Designing an antibody Fv against a pentapeptide repeat protein

The target is a pentapeptide repeat-containing protein from a Chloroflexota bacterium, possibly a single domain of it: MWAHMIATTMLKTIPSDQALKRLSVGKPINTMWVTGLLNLDPLTVSRWLCGEDMRGIYQPIVIRGCYLDALDLARRTFYDRVELVDCRIERARFERAYFYTSLLIEDCVFKGDFSGQQMQSEGPIVFHNTVFTGYVDFSGATLRDDVNFLDVCFYGGTNLLYEMRDHCPERLGREVILRGCRFRSADVPDGLDTVRLGITPFLQSDSGRPES

The starting binder pairs a heavy and a light variable domain: VH: QVQLQQSDAELVKPGASVKISCKASGYEFKYHYLHWAKQKPEQGLEWIGYIFPLLDETKYNEKFKGKATLTADKSSSTAYMQLNSLTSEDSAVYFCKRRSRSHWGQGTTLTVSS VL: DIQMTQSPASLSVSVGETVTITCRASENILNQLAWYQQKQGKSPQLLVYAADRLEDGVPSRFSGSGSGTQYSLKINSLQSEDFGSYYCQHKVSPPNTFGGGTRLEIK

Backbone model:
């Protein structure tokens, strides 16, 4: 996985506004270094419901084999699929994003935090073969279909397992499937059968970071 | 509305092979685990294995390794189970079942008659 | 493999009675247990998931409980449509073993 991403250092660059033009007509972004902030506001269609602007995006958002300086999905509603495949992402925002159909994050590396606070979904979510080097936050998330974490490494920590324990299935995944995942030991609740669940705890460094 | 429609009942001779289909509708087929189970008449349920179509990932109950082969066609949203080298012990009703919310197919009756 | 021991194997009861079916796992299954009802000639139907969560549309006279290795399905005030077979299944790891079943018959 890492060697595959390193071999893509010869990527052609594309400014984020040009990348947006491809997305606006439903075309994927493939094998590019997207420079700057990929802000999806130009793709939004304003629709007010109950005093809130839904900020809807009707095109599929498909990004494959890309290096992204910054990806901002926050506070938008995605009516079609969102797929990030074989991407290296320096900074990403997902807070209050709403995924109506599906979210796939496969073969990706997130260098910064994954801010999923108050994320919502109606369709399935898959994280596969993906590395998070920053903190992954699911506080207040309401995910209404299956959430799959398959071969995922949470090197920067996460509240995922505590959210599962404390907020019951109605808010965090109808079925949360964990297989081959690595978690910092501090992020694993006491009494959890890590071997049976396919969870591999690891010791975090003594960085002084709060864990709770 | 999630629906799993299985293929029709089969009557086959010992030593043959059979391929049972399970056509899914009403959900994102490739993103959900699909399981298979066996039920002999007047007996309990026996877990055969699963497939995760996105990854073509399978797991089998050790008892069914070599007997059953699970595949999926994402373009048609259809899962298949092939049963080989059939004997009378394979006579049963076979179910496909989605892991999420445990939606079941209607069952496919297999009769292996010498 | 995790063994699921379900009891009783059969039970003869009258409408209006309360029934408890138990399921014991050979290892901790972390509340990842489902209960199914199967009527004669039909597919199983989900009643309870995550040990104690009632599936949408299932009558409130059904309830699940338990933790660790011990789980129960309770049917309060049994109705005529409740007769049939009941199965537990754990979903914690492959193989996802079923209990042996409980046949619930009218007295």
């Amino acid at each position: 996985m890492w060697a595959h991403m390193i071999a893509t250092t010869m990527l052609k660059t594309i400014p984020s506004d040009q990348a947006l033009k491809r997305l606006s007509v439903g075309k994927p972004i493939n094998t590019m270094w997207v420079t700057g902030l990929l802000n999806l506001d130009p793709l939004t269609v304003s629709r007010w419901l109950c005093g809130e602007d839904m900020r809807g995006i009707y095109q599929p958002i498909v990004i494959r084999g890309c290096y992204l300086d910054a990806l901002d999905l926050a506070r938008r509603t995605f009516y079609d699929r969102v797929e990030l495949v074989d991407c290296r992402i320096e900074r990403a925002r997902f807070e209050r994003a709403y995924f109506y159909t599906s979210l796939l994050i496969e073969d990706c590396v997130f260098k910064g935090d994954f801010s999923g606070q108050q994320m919502q979904s109606e369709g399935p979510i898959v994280f596969h073969n993906t590395v998070f080097t920053g903190y992954v936050d699911f506080s207040g998330a309401t995910l209404r279909d299956d959430v799959n974490f398959l071969d995922v490494c949470f090197y920067g920590g996460t509240n995922l397992l505590y959210e599962m324990r404390d907020h019951c299935p109605e808010r965090l995944g109808r079925e949360v499937i964990l297989r081959g995942c690595r978690f910092r030991s501090a992020d694993v609740p006491d009494g959890l059968d890590t071997v049976r669940l396919g969870i591999t705890p690891f010791l975090q460094s003594d960085s002084g970071r709060p864990e709770s | 509305q999630v629906q799993l429609q299985q293929s029709d009942a089969e009557l086959v001779k010992p030593g043959a092979s059979v391929k049972i289909s399970c056509k899914a509708s009403g959900y994102e087929f490739k993103y959900h685990y699909l399981h298979w189970a066996k039920q002999k008449p007047e007996q309990g349920l026996e877990w055969i294995g699963y497939i995760f179509p996105l990854l073509d990932e399978t797991k089998y109950n050790e008892k069914f390794k070599g007997k059953a082969t699970l595949t999926a066609d994402k373009s048609s949203s259809t899962a298949y189970m092939q049963l080989n080298s059939l004997t009378s012990e394979d006579s049963a009703v076979y179910f496909c079942k989605r892991r999420s919310r445990s939606h079941w197919g209607q069952g496919t009756t297999l009769t292996v008659s010498s | 493999d995790i063994q699921m021991t379900q009891s009783p194997a059969s039970l003869s009861v009258s409408v209006g009675e309360t029934v408890t079916i138990t399921c014991r796992a050979s290892e901790n299954i972390l509340n990842q247990l489902a209960w199914y009802q199967q009527k004669q000639g039909k597919s199983p139907q989900l009643l309870v998931y995550a040990a104690d969560r009632l599936e949408d549309g299932v009558p409130s006279r059904f309830s699940g409980s338990g933790s660790g290795t011990q789980y129960s399905l309770k049917i309060n005030s049994l109705q005529s449509e409740d007769f049939g077979s009941y199965y537990c299944q754990h979903k914690v790891s492959p193989p996802n073993t079923f209990g042996g079943g409980t046949r619930l018959e009218i007295k």

Binder residues carry the prefix H: or L: and are numbered sequentially along each chain, not by an antibody scheme. Target residues have no prefix.

The site spans strands bearing Leu104, Val126, Leu150, Glu175 and Ile177, loops bearing Pro124, Asp145, Asp146, Glu170 and Arg174, and a helical stretch with Arg196 and Leu197. It mixes nonpolar patches with charges of both signs. All structures and changes in binding described here are computed, and none has been checked by measurement.

What happens with L:Lys91→Ser, in CDR-L3?

Result: This design is predicted to bind far more weakly than the start. The lysine forms a salt bridge with Glu175, whereas the short, neutral serine only grazes Gly173. A salt bridge appears between H:Arg98 and Asp145, but apparently does not compensate. Reaching Glu175 with a positive charge seems to matter, and the lysine stays.

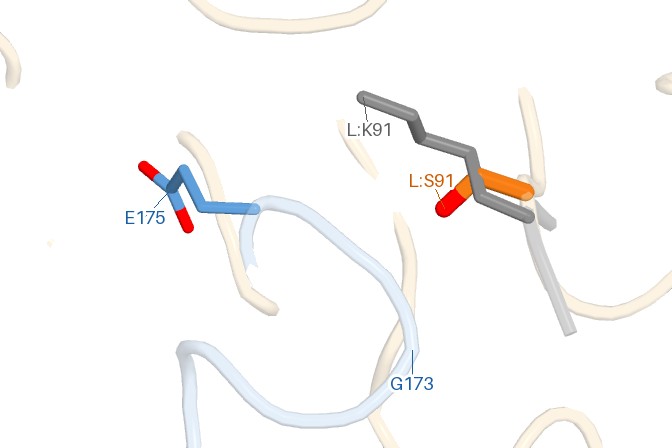
L:Lys91→Ser near target Gly173 and Glu175, with the old side chain in gray, the new one in orange and target residues in blue. The close-ups each come from a single predicted structure, whose polar contacts are dashed; only those that persist from model to model count as bonds in the text.

How does L:Lys91→Arg fare at the same position?

Result: It is a poorer predicted binder than the start, though the drop is smaller than with serine. Arginine keeps the salt bridge to Glu175, which may explain the milder loss. Its broad guanidinium group could fit differently from lysine's compact tip, but the contacts do not show why it falls behind. The start remains the best design so far.

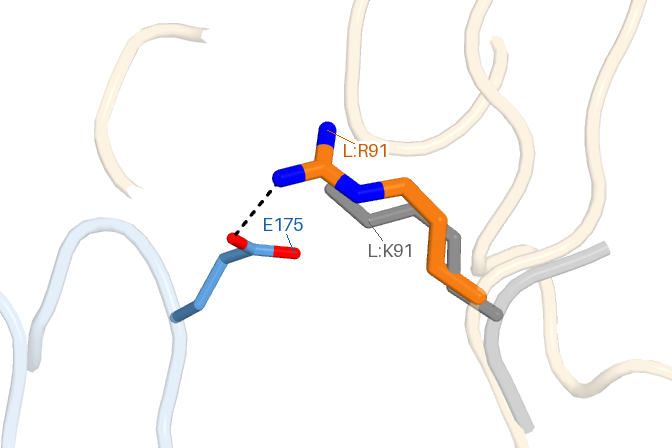
L:Lys91→Arg beside target Glu175.

What does L:Arg53→Ser do in CDR-L2?

Result: The substitution is predicted to diminish binding sharply and is dropped. The arginine lies against Glu170 and forms a salt bridge with it, while serine makes no lasting contact with the target. Both the reach and the charge are gone, and either could account for the loss.

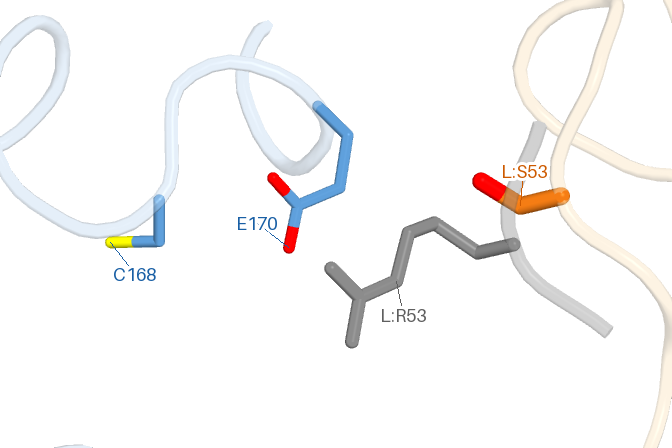
L:Arg53→Ser with target Cys168 and Glu170.

And with a nonpolar side chain there, L:Arg53→Ile?

Result: This design underperforms the start by a wide margin in silico. Its placement on the target is uncertain, so no new contacts can be described. Isoleucine cannot replace the salt bridge to Glu170, and the two substitutions together suggest that this position suits a long, positive side chain. Arginine is retained.

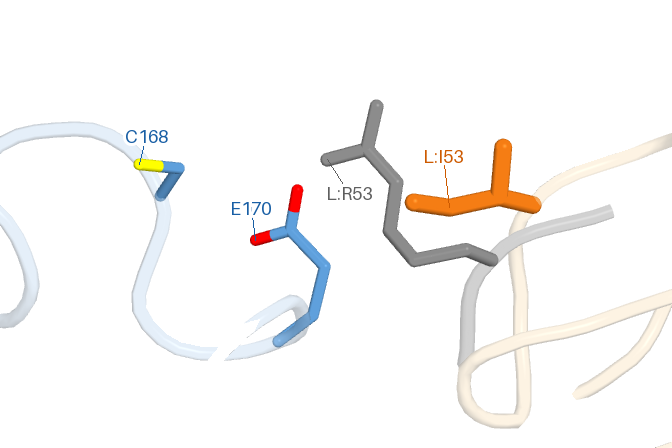
L:Arg53→Ile with target Cys168 and Glu170.

What follows from H:Tyr31→Leu, in CDR-H1?

Result: The design is predicted to bind more tightly than the start and becomes the best design so far. Tyrosine touches Ser102, Leu104, Pro124 and Val126. Leucine keeps only Pro124 and Val126, and H:Leu54 loses its own contact with Val126. A shorter list of contacts cannot itself explain the gain. Perhaps the smaller, wholly nonpolar side chain settles more comfortably on this hydrophobic patch.

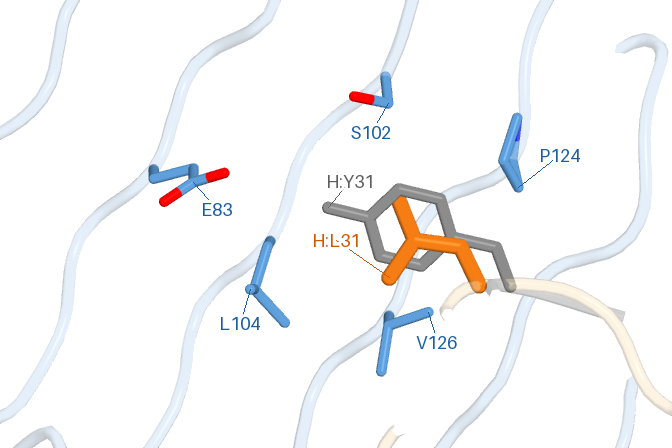
H:Tyr31→Leu among target Ser102, Leu104, Pro124 and Val126.

With H:Leu31 carried forward, what is the effect of H:Ser100→Pro in CDR-H3?

Result: It is a much poorer predicted binder than the best design so far. The serine, which hydrogen-bonds to Asp146 in the starting model, now does so to Asp145. The proline design yields no reliable arrangement on the target, so any explanation is tentative. Proline has no hydrogen to donate and restricts the backbone, which could disturb the loop. It is not kept.

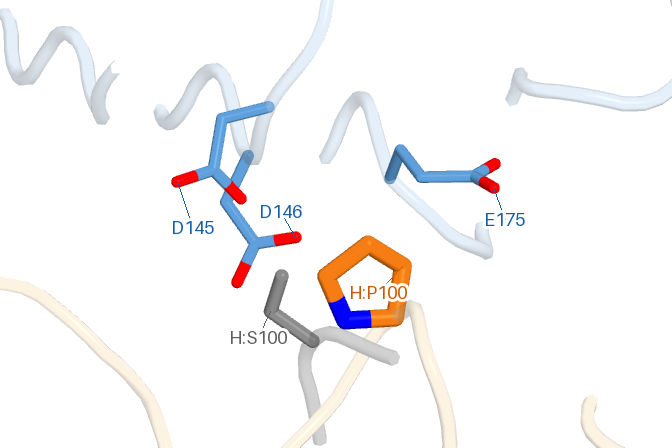
H:Ser100→Pro near target Asp145, Asp146 and Glu175.

How does H:Ser100→Arg compare?

Result: This substitution is also predicted to weaken binding greatly. Arginine trades serine's hydrogen bond for contact with Asp145, Asp146 and Glu175, yet forms a salt bridge with none of them. H:His32 and H:Arg98 gain polar contacts with Asp145, but H:Leu54 comes off Leu104, L:Arg53 stops resting on Glu170, and L:Glu27 approaches the like-charged Asp193. The bulky side chain probably shifts the whole fit, so an acidic neighborhood need not welcome arginine. Serine stays.

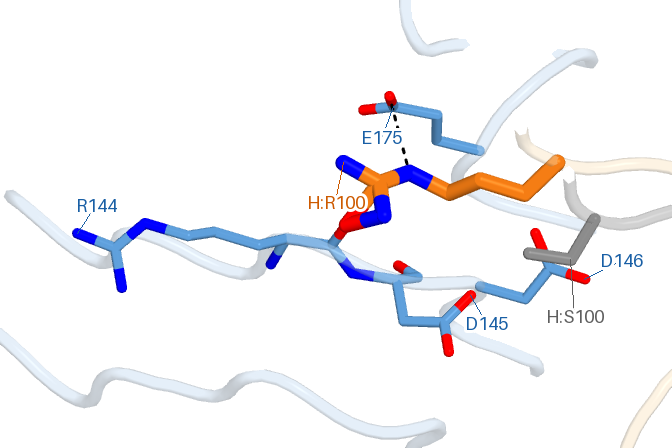
H:Ser100→Arg with target Arg144, Asp145, Asp146 and Glu175.

Back in CDR-H1, what comes of H:Leu31→Val?

Result: The valine design is predicted to bind more weakly than the best design so far. It touches the same Pro124 and Val126 as leucine, while L:Arg53 loses its packing against Glu170. The local contacts leave the difference unexplained. Valine is shorter and branches next to the backbone, so it may fill the patch less well. Leucine, between valine and tyrosine in size, is kept.

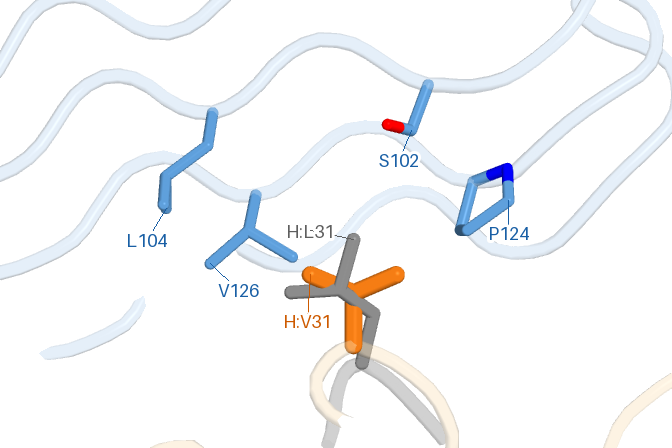
H:Leu31→Val among target Ser102, Leu104, Pro124 and Val126.

What about the next residue along, with H:His32→Tyr?

Result: This substitution is predicted to boost binding, and it joins H:Leu31 in the best design so far. Histidine rests on Pro124 alone. Tyrosine keeps that contact and also lies against Asp145 and hydrogen-bonds to it, a plausible source of the gain from a longer ring tipped with a hydroxyl. Elsewhere, H:Leu31 loses Val126. At Arg196, L:Ser93 gains a hydrogen bond, while L:Glu27 loses its packing and L:Asn28 a backbone hydrogen bond.

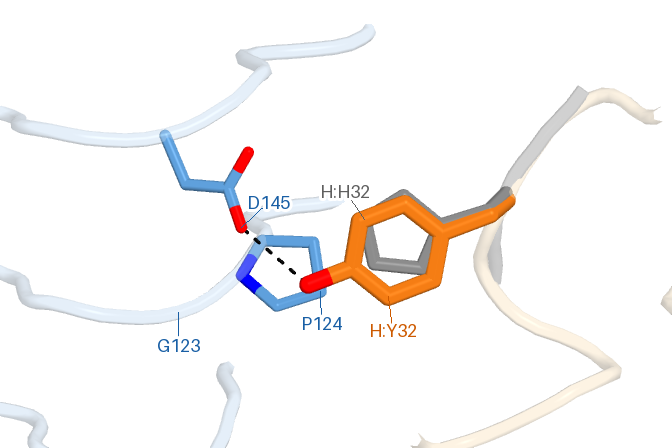
H:His32→Tyr beside target Gly123, Pro124 and Asp145.

How does the design respond to H:Tyr33→Val, also in CDR-H1?

Result: It falls far below the best design so far in silico. Tyrosine lies against Ile177, whereas valine has no stable partner on the target. CDR-H3 changes too: H:Arg99 gives up its salt bridge to Glu175 for a hydrogen bond to the Arg174 backbone, and H:Arg101 leaves Arg174. L:Ala50 gains contact with Glu170. The ring may both cover Ile177 and support the neighboring loop, and it is retained.

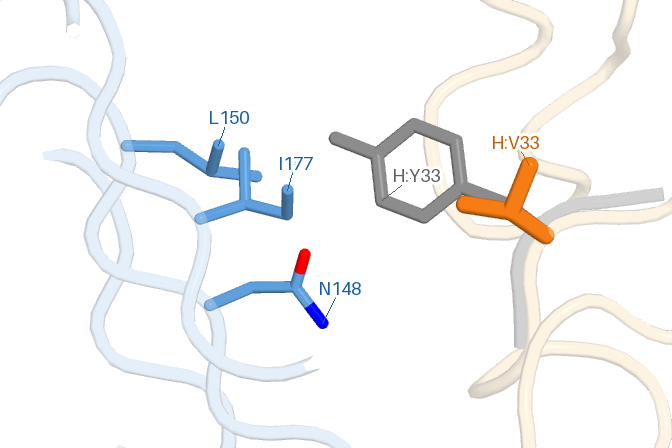
H:Tyr33→Val near target Asn148, Leu150 and Ile177.

What happens with H:Arg99→Ser, in CDR-H3?

Result: Predicted binding is about unchanged. Arginine lies against Glu175 and Ile177 and forms a salt bridge with Glu175. Serine gives these up but hydrogen-bonds to Asp146, and L:Ser93 gains packing against Arg196. The new contacts may offset the old, or the bridge may be dispensable because L:Lys91 also pairs with Glu175. Without a gain, the substitution is not carried forward.

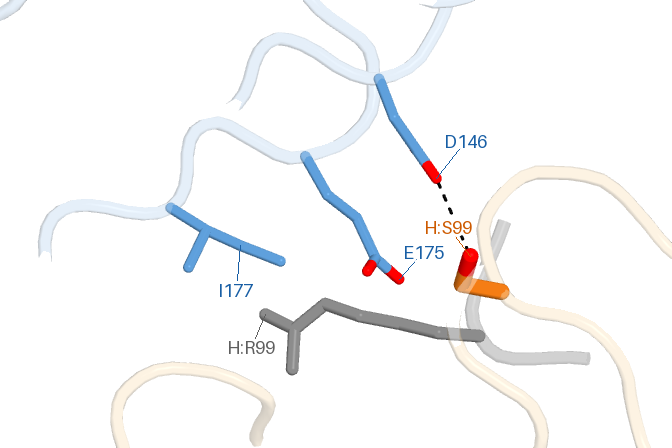
H:Arg99→Ser with target Asp146, Glu175 and Ile177.

What does H:Lys30→Arg do in CDR-H1?

Result: It performs about as well in silico as the best design so far. Both side chains form a salt bridge with Glu83, but arginine also comes close to the positive Arg81. Any repulsion seems small or balanced by the retained pairing. Lysine stays.

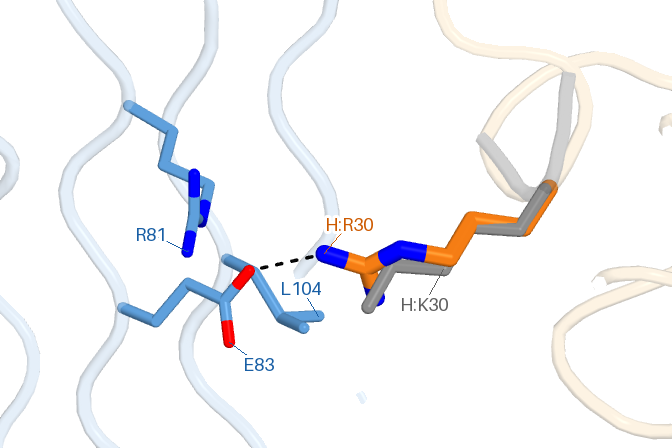
H:Lys30→Arg with target Arg81, Glu83 and Leu104.

How does H:Ser102→Ala, in CDR-H3, turn out?

Result: The design is neither a better nor a poorer predicted binder. Neither residue makes sustained contact with the target, so this hydroxyl probably contributes little. H:Leu31 regains Val126, while H:Ser100 loses its hydrogen bond to Asp145 and L:Ala50 its contact with Pro169. That bond alone may therefore not be why serine suits H:100. The best design so far is unchanged.

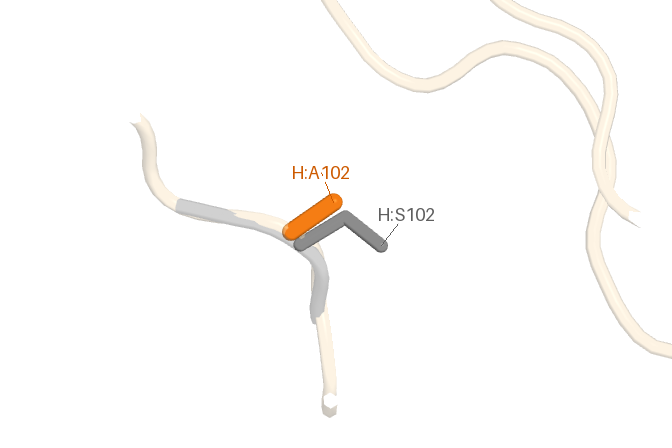
H:Ser102→Ala, with no target residue near enough to be drawn.

What is the effect of L:Leu30→Ile, in CDR-L1?

Result: Binding is predicted to stay much the same. Both isomers rest against Leu197, suggesting that this contact tolerates either pattern of branching in a nonpolar side chain. Leucine remains in place.

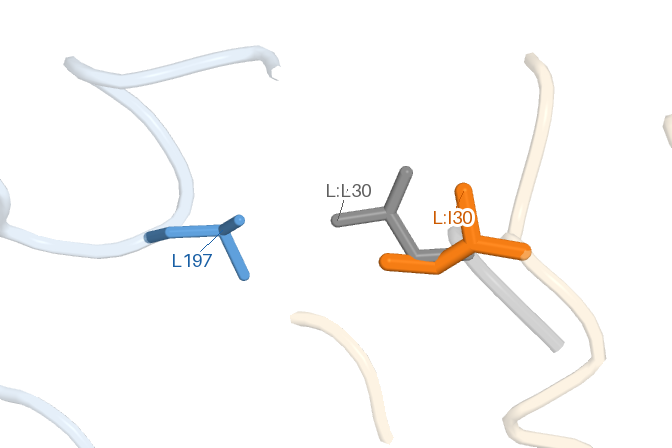
L:Leu30→Ile beside target Leu197.

How does L:Lys91→Arg fare now that H:Leu31 and H:Tyr32 are present?

Result: This time it is roughly level in silico with the best design so far. The salt bridge to Glu175 again survives, and L:Tyr49 gains a hydrogen bond to Arg174. That bond might offset the earlier disadvantage, although the difference could also reflect uncertainty in the predictions. Arginine improves on lysine in neither setting and is not adopted.

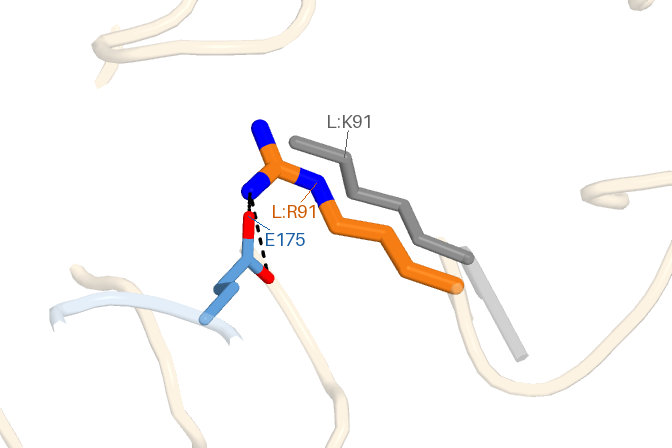
L:Lys91→Arg with target Glu175.

The best design overall carries H:Tyr31→Leu and H:His32→Tyr. It is predicted to bind far more tightly than the start, with a confidently modelled interface. Its sequence is: VH: QVQLQQSDAELVKPGASVKISCKASGYEFKLYYLHWAKQKPEQGLEWIGYIFPLLDETKYNEKFKGKATLTADKSSSTAYMQLNSLTSEDSAVYFCKRRSRSHWGQGTTLTVSS VL: DIQMTQSPASLSVSVGETVTITCRASENILNQLAWYQQKQGKSPQLLVYAADRLEDGVPSRFSGSGSGTQYSLKINSLQSEDFGSYYCQHKVSPPNTFGGGTRLEIK

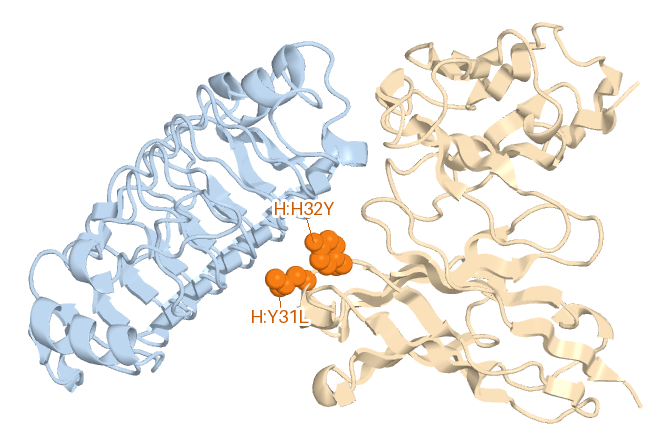
The whole final complex, with the target in pale blue, the binder in pale orange and the side chains that differ from the start as orange spheres.

What, then, does this target want from a binder? Around Pro124, the predictions favor a medium-sized nonpolar leucine at H:31 and a tyrosine at H:32 that reaches Asp145. They favor the large ring of H:Tyr33 over Ile177 and a small serine at H:100. On the light chain, they favor a positive charge at L:91 facing Glu175, with lysine the safer choice, and arginine at L:53, although in the final model it rests on Pro169 rather than pairing with Glu170.

H:30 accepts either lysine or arginine opposite Glu83, L:30 accepts either leucine or isoleucine against Leu197, and H:99 and H:102 tolerate the smaller residues tried. Salt bridges from H:Glu57 to Arg179, L:Glu27 to Arg196 and L:Glu55 to Arg174 also line the modelled interface, but their importance is untested. The predictions argue against removing the charge at L:91 or L:53, placing valine at H:31 or H:33, and putting proline or arginine at H:100.